Designing a minibinder for UPF0102 protein AMJ77_05700

The target is UPF0102 protein AMJ77_05700, from Chloroflexota.

Target sequence: MKPGRRDLGAFGERVAAAHLEAKGYRIRARNFRCREGEIDIVAEDGDSLVFVEVRTRRGDAFGSPAESVTEAKERRLLTVARAYLQQHNDVPPNQRIDVVAVKLSRGRLLVVEHIEGAIADRELD

Starting binder sequence: SSEDVLEEILDILISNAPKMEMSIILDIMEAFNEIGESVKEGDGEALEKTIDKLLKVLSKVPKDIRDKLIEGLENFLAKLFEEKAKR

Backbone model:
Amino acid sequence: MKPGRRDLGAFGERVAAAHLEAKGYRIRARNFRCREGEIDIVAEDGDSLVFVEVRTRRGDAFGSPAESVTEAKERRLLTVARAYLQQHNDVPPNQRIDVVAVKLSRGRLLVVEHIEGAIADRELD
Amino acid sequence: SSEDVLEEILDILISNAPKMEMSIILDIMEAFNEIGESVKEGDGEALEKTIDKLLKVLSKVPKDIRDKLIEGLENFLAKLFEEKAKR
């Protein structure tokens, strides 16, 4: 039985969380949602609060770089990140948005790319 | 092909991921990658060690999933050696 799109997305998010934990991050929340959208993972990396967009793809990606985020998606991520900050007072002083690309392919089952600061943190101010 | 078998193994892992710890899933995936490399390089000692490690990890997996992954391992090894013999 072939897994569906939701199974793939959930799998990719679990991989990303494991990757972050192996790097020493502490996961604060998964699938944080507000009216304007969602953030896949909220984590701490020392003195930084990190909002993580997880992108999962399977097979040979055709012309879609995993490390880039559209301008519209950037704005939505920033809006949700600001909503999180309004709801939580006990956060680290620095904030950034990262992208974690999870690639599942026929030649090598799993490759994880972690792009720190994919969206400039001045945009969060 | 061996890549087709890996694709089937990936389907099994993704579909059954909620039933397994993520660390176990990652260990399984790494073991399959290492097995492929060991056969390609002709490293029989590394191959045997990695298969033993994989089987130990699979003992922690629910039986129905374990049986499918063992069948997948057998199919993967068969395809890998078939492909190596053609070179």

Every structure and binding effect described here is a computed prediction, and none has been measured.

1. The first candidate puts leucine in place of Ile25, in the binder's second helix, and predicted binding is weaker. Both side chains lie against the target's Phe11, but the binder's nearby Met22 loses its contact with that ring. The two residues differ only in where they branch, so the fit here may be sensitive to shape. We keep the starting design as the parent sequence.

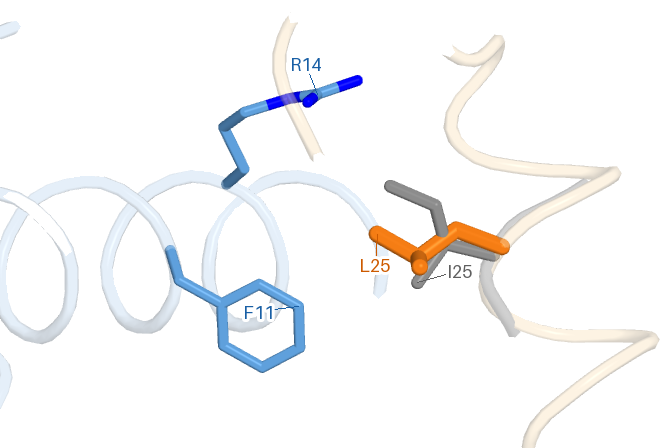
Leucine in place of Ile25 near the target's Phe11 and Arg14, with the old side chain gray, the new one orange and the target's residues blue. Only one of the repeated predictions is pictured each time, with dashes for its possible hydrogen bonds; the discussion ignores those that don't recur across predictions.

2. One position along, we try phenylalanine in place of Leu26. This mutation is expected to enhance affinity. The leucine only grazes the target's Ala18 and Leu110, whereas the ring settles against both and also reaches Val15. It probably fills a nonpolar space between the target's helix and strand that leucine leaves partly empty. This candidate becomes the parent sequence.

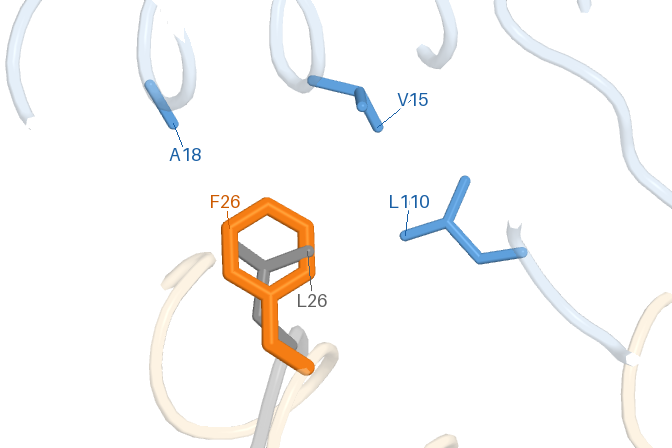
Phenylalanine in place of Leu26, with the target's Val15, Ala18 and Leu110.

3. Now we move to the binder's first helix, with tryptophan in place of Glu7. The predicted effect is negative. The glutamate hydrogen-bonds to the backbone of the target's Arg58 and forms a salt bridge with its Arg106. Tryptophan lies across the target's Arg58, Leu104, Ser105 and Arg106 but makes neither polar interaction, and the binder's Glu3 also loses its salt bridge to Arg106. Broader packing apparently cannot repay the loss of charge pairing, so Glu7 stays.

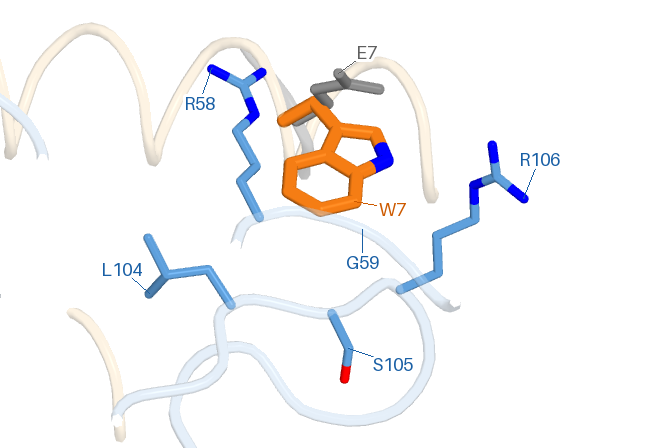
Tryptophan in place of Glu7, among the target's Arg58, Leu104, Ser105 and Arg106.

4. This candidate combines methionine in place of Glu7 with leucine in place of Ala17, both in the first helix. The pair is predicted to destabilize the complex severely. In the parent sequence, Glu7 engages the target's Arg58 and Arg106, while Ala17 sits against the target's Phe11 and has a backbone hydrogen bond with its Arg14. The candidate cannot be placed on the target with any confidence, so we have no new contacts to read. Losing the charge and crowding the alanine's site are both plausible causes, and we keep neither mutation.

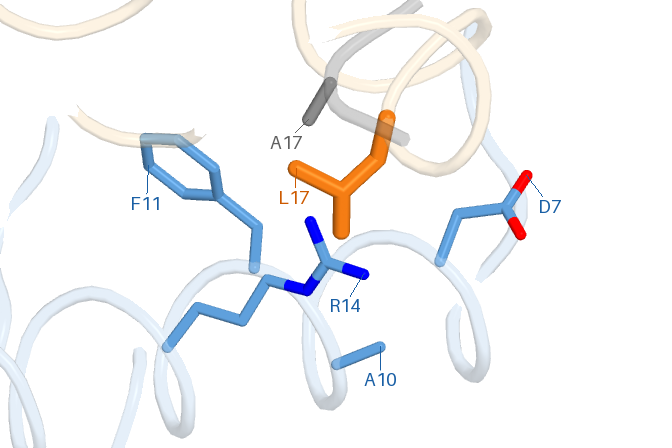
Leucine in place of Ala17, with the target's Asp7, Ala10, Phe11 and Arg14.

5. Next comes glutamate in place of Met20, in the loop after the first helix, together with leucine in place of Ile25. The result is a large predicted loss. Position 20 keeps its backbone hydrogen bond with the target's Arg14, but the glutamate gains no salt bridge. Leu25 now hardly reaches the target's Phe11, the binder's Met22 leaves that ring, and its Asn33 shifts from the target's Leu109 to Arg108. Leu25 was already unfavorable on the starting design, and Glu20 may add to the damage, though it is not tested alone. The parent sequence stands.

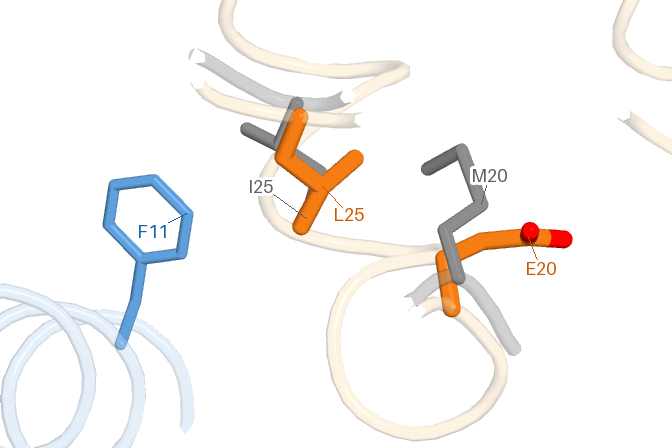
Glutamate in place of Met20 and leucine in place of Ile25, with the target's Phe11.

6. With alanine in place of Leu6 and leucine in place of Ser15, both in the first helix, predicted binding is essentially unchanged. Alanine gives up the leucine's packing against the target's Leu109 and only brushes that loop. Leu15 rests on the target's Met1, Lys2 and Pro3, which serine scarcely reaches, while the binder's Met22 loses touch with the target's Phe11. A gain at one site may be cancelling a loss at another, but this candidate cannot separate them, and we do not adopt it.

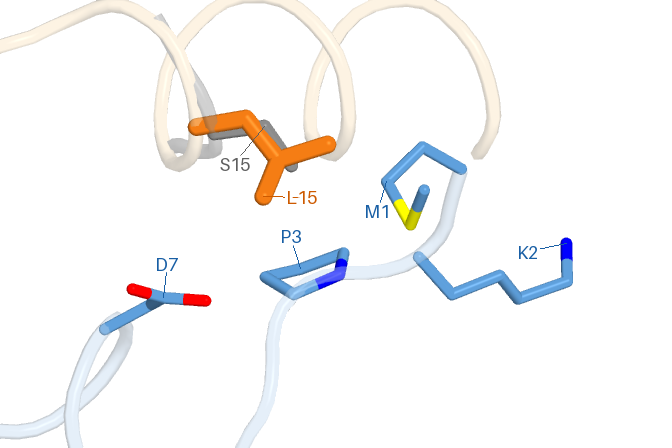
Leucine in place of Ser15, beside the target's Met1, Lys2, Pro3 and Asp7.

7. Glutamate in place of Leu10, also in the first helix, is expected to reduce affinity. The leucine nestles against the target's Leu104, Ser105 and Leu109. Glutamate trades all of that for a salt bridge with the target's Arg58, and the binder's Leu6 picks up a contact with the target's Gly107. A charge among nonpolar neighbors is costly to strip of water, which may be why the new ion pair does not pay. Leu10 remains.

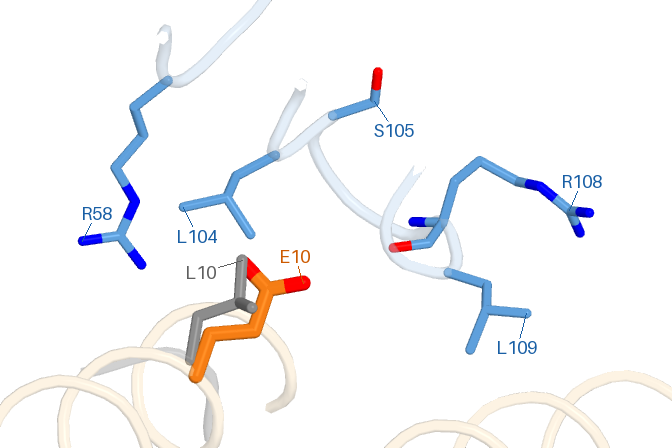
Glutamate in place of Leu10, with the target's Arg58, Leu104, Ser105 and Leu109.

8. A helical turn earlier, we put phenylalanine in place of Leu6, and the predicted effect is negative. Leucine contacts the target's Leu109, but the ring loses that partner and merely skims the target's Arg106. The binder's Glu3 also stops packing against Arg106. Since alanine was tolerated here, albeit alongside another mutation, the trouble may be bulk that the target's loop cannot accommodate. We stay with leucine.

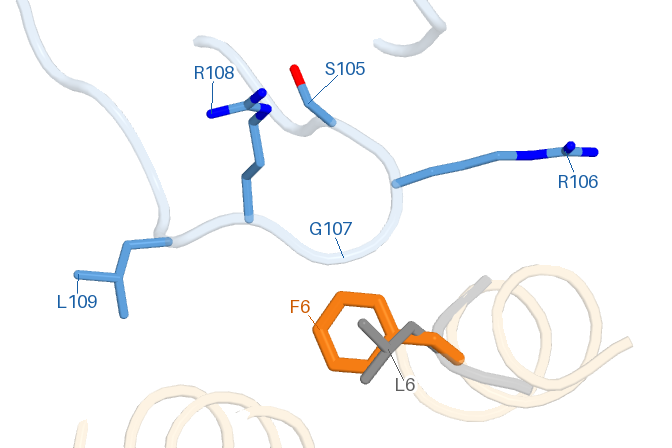
Phenylalanine in place of Leu6, along the target's loop from Ser105 to Leu109.

9. What about valine in place of Leu10? Predicted affinity stays about level. The shorter side chain makes only glancing contact with the target's Arg58, Leu104 and Leu109, where leucine is well seated against Leu104, Ser105 and Leu109. Set beside the glutamate result, this suggests that nonpolar character matters more here than filling the site completely. The parent sequence is unchanged.

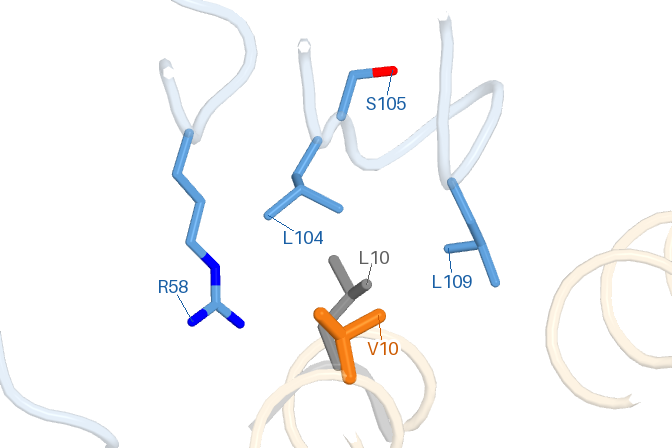
Valine in place of Leu10, with the target's Arg58, Leu104, Ser105 and Leu109.

10. Here we pair isoleucine in place of Leu10 with proline in place of Asn33, in the second helix. There is no clear predicted gain or loss. Isoleucine keeps the contact with the target's Leu109 and exchanges its Leu104 and Ser105 for Arg58. Proline leans on Leu109 as asparagine does, although prolines often strain a helix. The binder's Met22 again parts from the target's Phe11, so that loss need not be costly by itself. Neither mutation is carried forward.

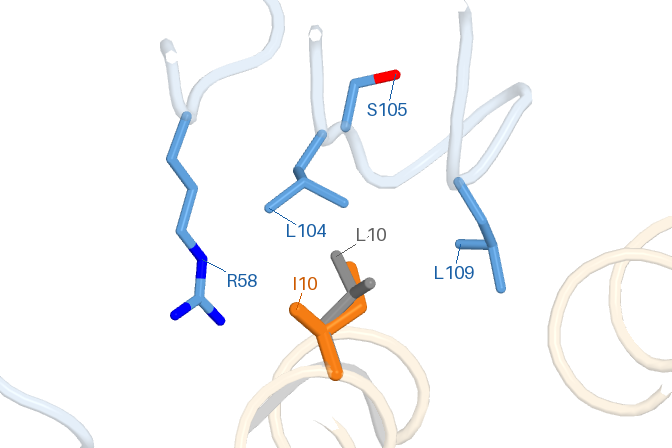
Isoleucine in place of Leu10, with the target's Arg58, Leu104, Ser105 and Leu109.

11. Leucine in place of Phe32, in the second helix, is predicted to be neutral. The ring is only marginally in contact with the target's Leu109, and leucine meets it more fully. The contacts do not explain why this closer fit earns nothing, and Phe32 stays.

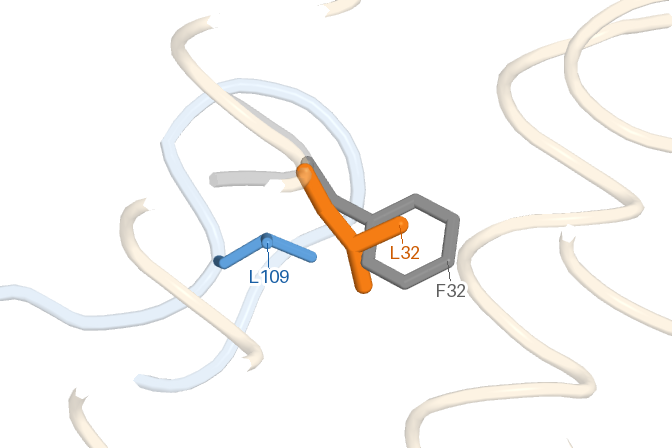
Leucine in place of Phe32, next to the target's Leu109.

12. We return to the first helix with tyrosine in place of Leu10, and predicted binding is much weaker. Tyrosine holds on to the target's Leu109 but loses its Leu104 and Ser105. The disturbance spreads along the binder: Glu3 loses packing with the target's Arg106, Met29 with Leu110, and Asn33 with Leu109. A site that accepts valine, isoleucine and leucine is probably too small for this ring, which may lever both helices out of position. We discard the candidate.

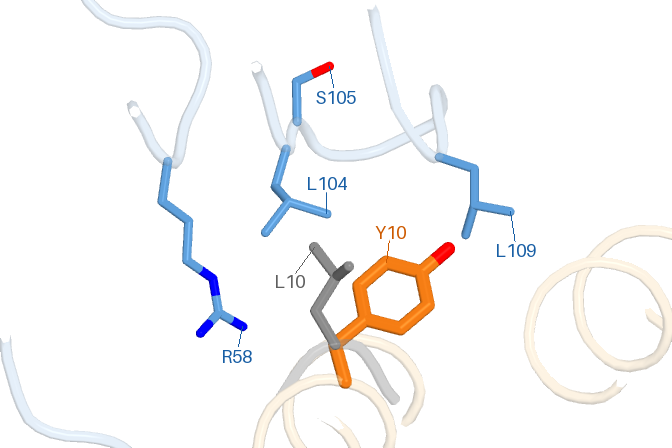
Tyrosine in place of Leu10, with the target's Arg58, Leu104, Ser105 and Leu109.

13. Aspartate in place of Asn33, in the second helix, is predicted to stabilize the complex. In the parent sequence, asparagine simply rests against the target's Leu109. Aspartate preserves that contact and hydrogen-bonds to the Leu109 backbone, restoring a kind of bond that asparagine makes in the starting design. A carboxylate is a strong acceptor for a backbone amide, and its charge may also suit the target's neighboring Arg108. This is our new parent sequence.

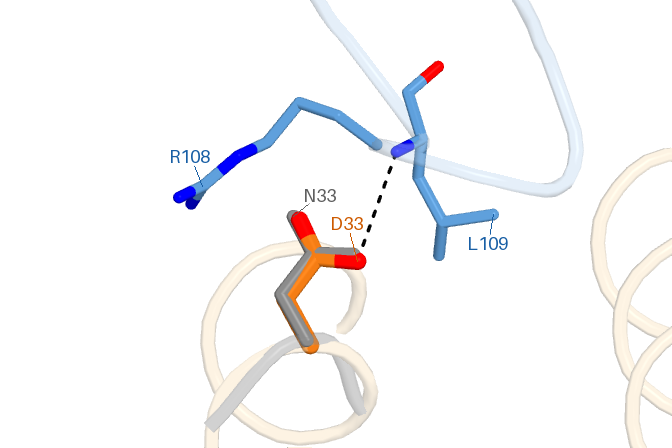
Aspartate in place of Asn33, with the target's Arg108 and Leu109.

14. Now we add just a hydroxyl group, with tyrosine in place of Phe26. This is expected to reduce affinity sharply. The ring still meets the target's Ala18 and Leu110, but packing against its Val15 gives way to a hydrogen bond with that residue's backbone. The binder's Met29 gains a contact with the target's Phe11. The likely cost is forcing a polar tip into a snug, greasy space, which the new bond does not offset. We retain Phe26.

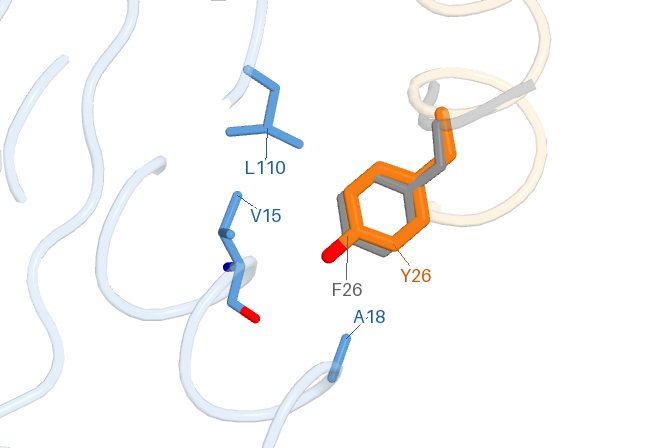
Tyrosine in place of Phe26, with the target's Val15, Ala18 and Leu110.

15. Near the start of the first helix, aspartate in place of Glu3 makes little predicted difference. Both side chains touch the target's Arg106, but the shorter one lacks the salt bridge. That ion pair seems dispensable, perhaps because it lies at the edge of the interface, where water competes for the charges. The parent sequence keeps its glutamate.

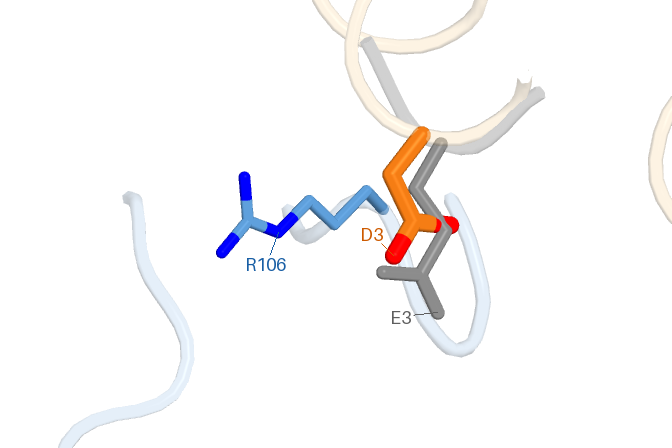
Aspartate in place of Glu3, beside the target's Arg106.

16. Glutamate in place of Asp11, further along the same helix, brings a large predicted loss. It preserves the salt bridge with the target's Arg58 and the contact with its Pro3, and even adds one with its Lys2. But the binder's Glu7 loses its hydrogen bond to the Arg58 backbone, and its Leu10 comes away from the target's Leu109. The longer side chain may keep its ion pair only by displacing the helix, so length seems to matter as well as charge. Asp11 stays.

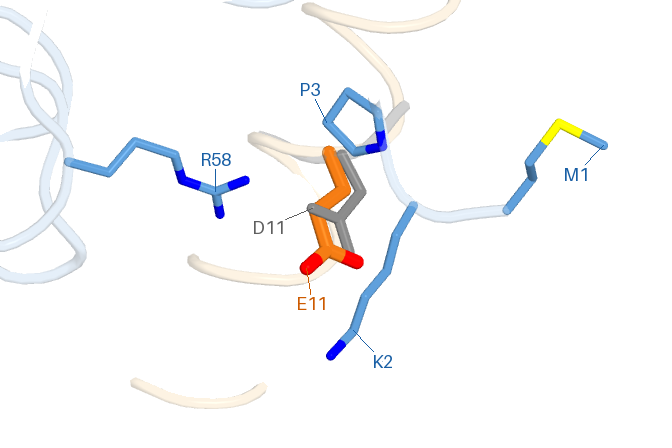
Glutamate in place of Asp11, with the target's Met1, Lys2, Pro3 and Arg58.

17. We reverse a charge with arginine in place of Glu7, and the predicted effect is strongly negative. In the current parent sequence, the glutamate makes both a salt bridge and a backbone hydrogen bond with the target's Arg58. Arginine makes neither and brings a positive charge close to Arg58, while the binder's Leu10 loses the target's Ser105 and Leu109. Repulsion probably compounds the loss of the acid, which every unfavorable candidate at this position shares. We keep Glu7.

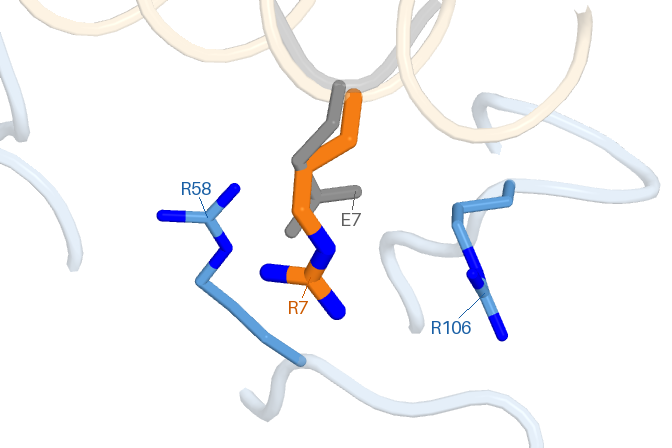
Arginine in place of Glu7, with the target's Arg58 and Arg106.

18. This candidate carries aspartate in place of Glu3 and leucine in place of Ser15. Predicted binding is stronger. Asp3 again touches the target's Arg106 without a salt bridge, and Leu15 covers the target's Met1, Lys2 and Pro3, where serine makes little contact. Because Asp3 alone is neutral on this same parent sequence, the gain probably comes from the nonpolar surface that Leu15 buries. Its earlier pairing with Ala6 may have masked that benefit. Both mutations enter the parent sequence.

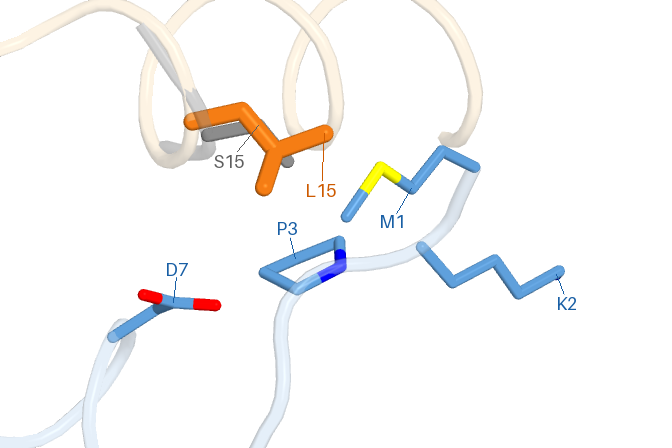
Leucine in place of Ser15, with the target's Met1, Lys2, Pro3 and Asp7.

19. With isoleucine in place of Leu13, in the first helix, predicted affinity holds steady. Isoleucine reaches the target's Phe11 more fully than leucine does, and the binder's Asp3 gains a salt bridge with the target's Arg106. Meanwhile, the binder's Leu10 loses the target's Ser105 and Leu109, and its Ile14 loses Leu104. These shifts appear to balance, and we leave Leu13 as it is.

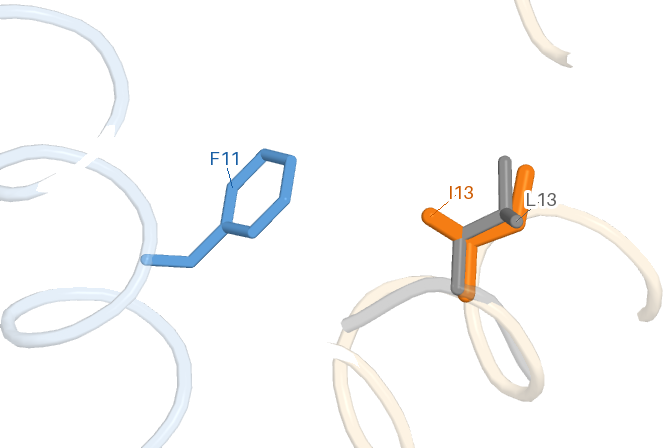
Isoleucine in place of Leu13, next to the target's Phe11.

The best design overall is candidate 18, which differs from the start by Asp3, Leu15, Phe26 and Asp33. Its predicted binding is much stronger than that of the starting design, and its interface is modelled with confidence.

Final binder sequence: SSDDVLEEILDILILNAPKMEMSIIFDIMEAFDEIGESVKEGDGEALEKTIDKLLKVLSKVPKDIRDKLIEGLENFLAKLFEEKAKR

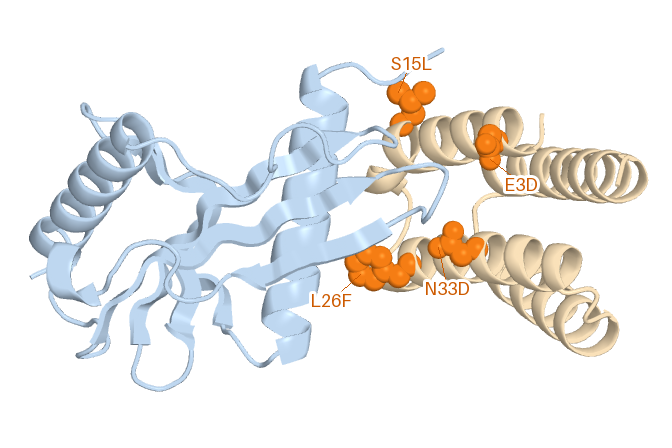
The whole final complex, with the target pale blue, the binder pale orange and the side chains that differ from the start shown as orange spheres.

So what does this target want from a binder? The predictions favor a nonpolar core around the target's Phe11, supplied by the binder's Ile14, Ala17, Met22 and Ile25, with isoleucine preferred over leucine at 25. Beside that core, they favor phenylalanine at binder position 26 against the target's Val15, Ala18 and Leu110, and probably leucine at 15 against the target's N-terminus. The binder's Leu6, Leu10 and Met29 gather around the target's Leu109, and position 10 accepts a small or medium aliphatic side chain.

Around this packing, the predictions favor well-placed acids. The binder's Glu7 and Asp11 hold the target's Arg58, and its Asp4 pairs with Arg106, while position 3 accepts either acid. In the final model, the binder's Asp33 both bonds to the target's Leu109 backbone and forms a salt bridge with its Arg108.

The changes to avoid, on these predictions, are aromatic bulk at binder positions 6 and 10, a negative charge at 10, a hydroxyl on the ring at 26, a longer acid at 11, and removal or reversal of the charge at 7. A new hydrogen bond or salt bridge is not expected to help when it disrupts the fit around it.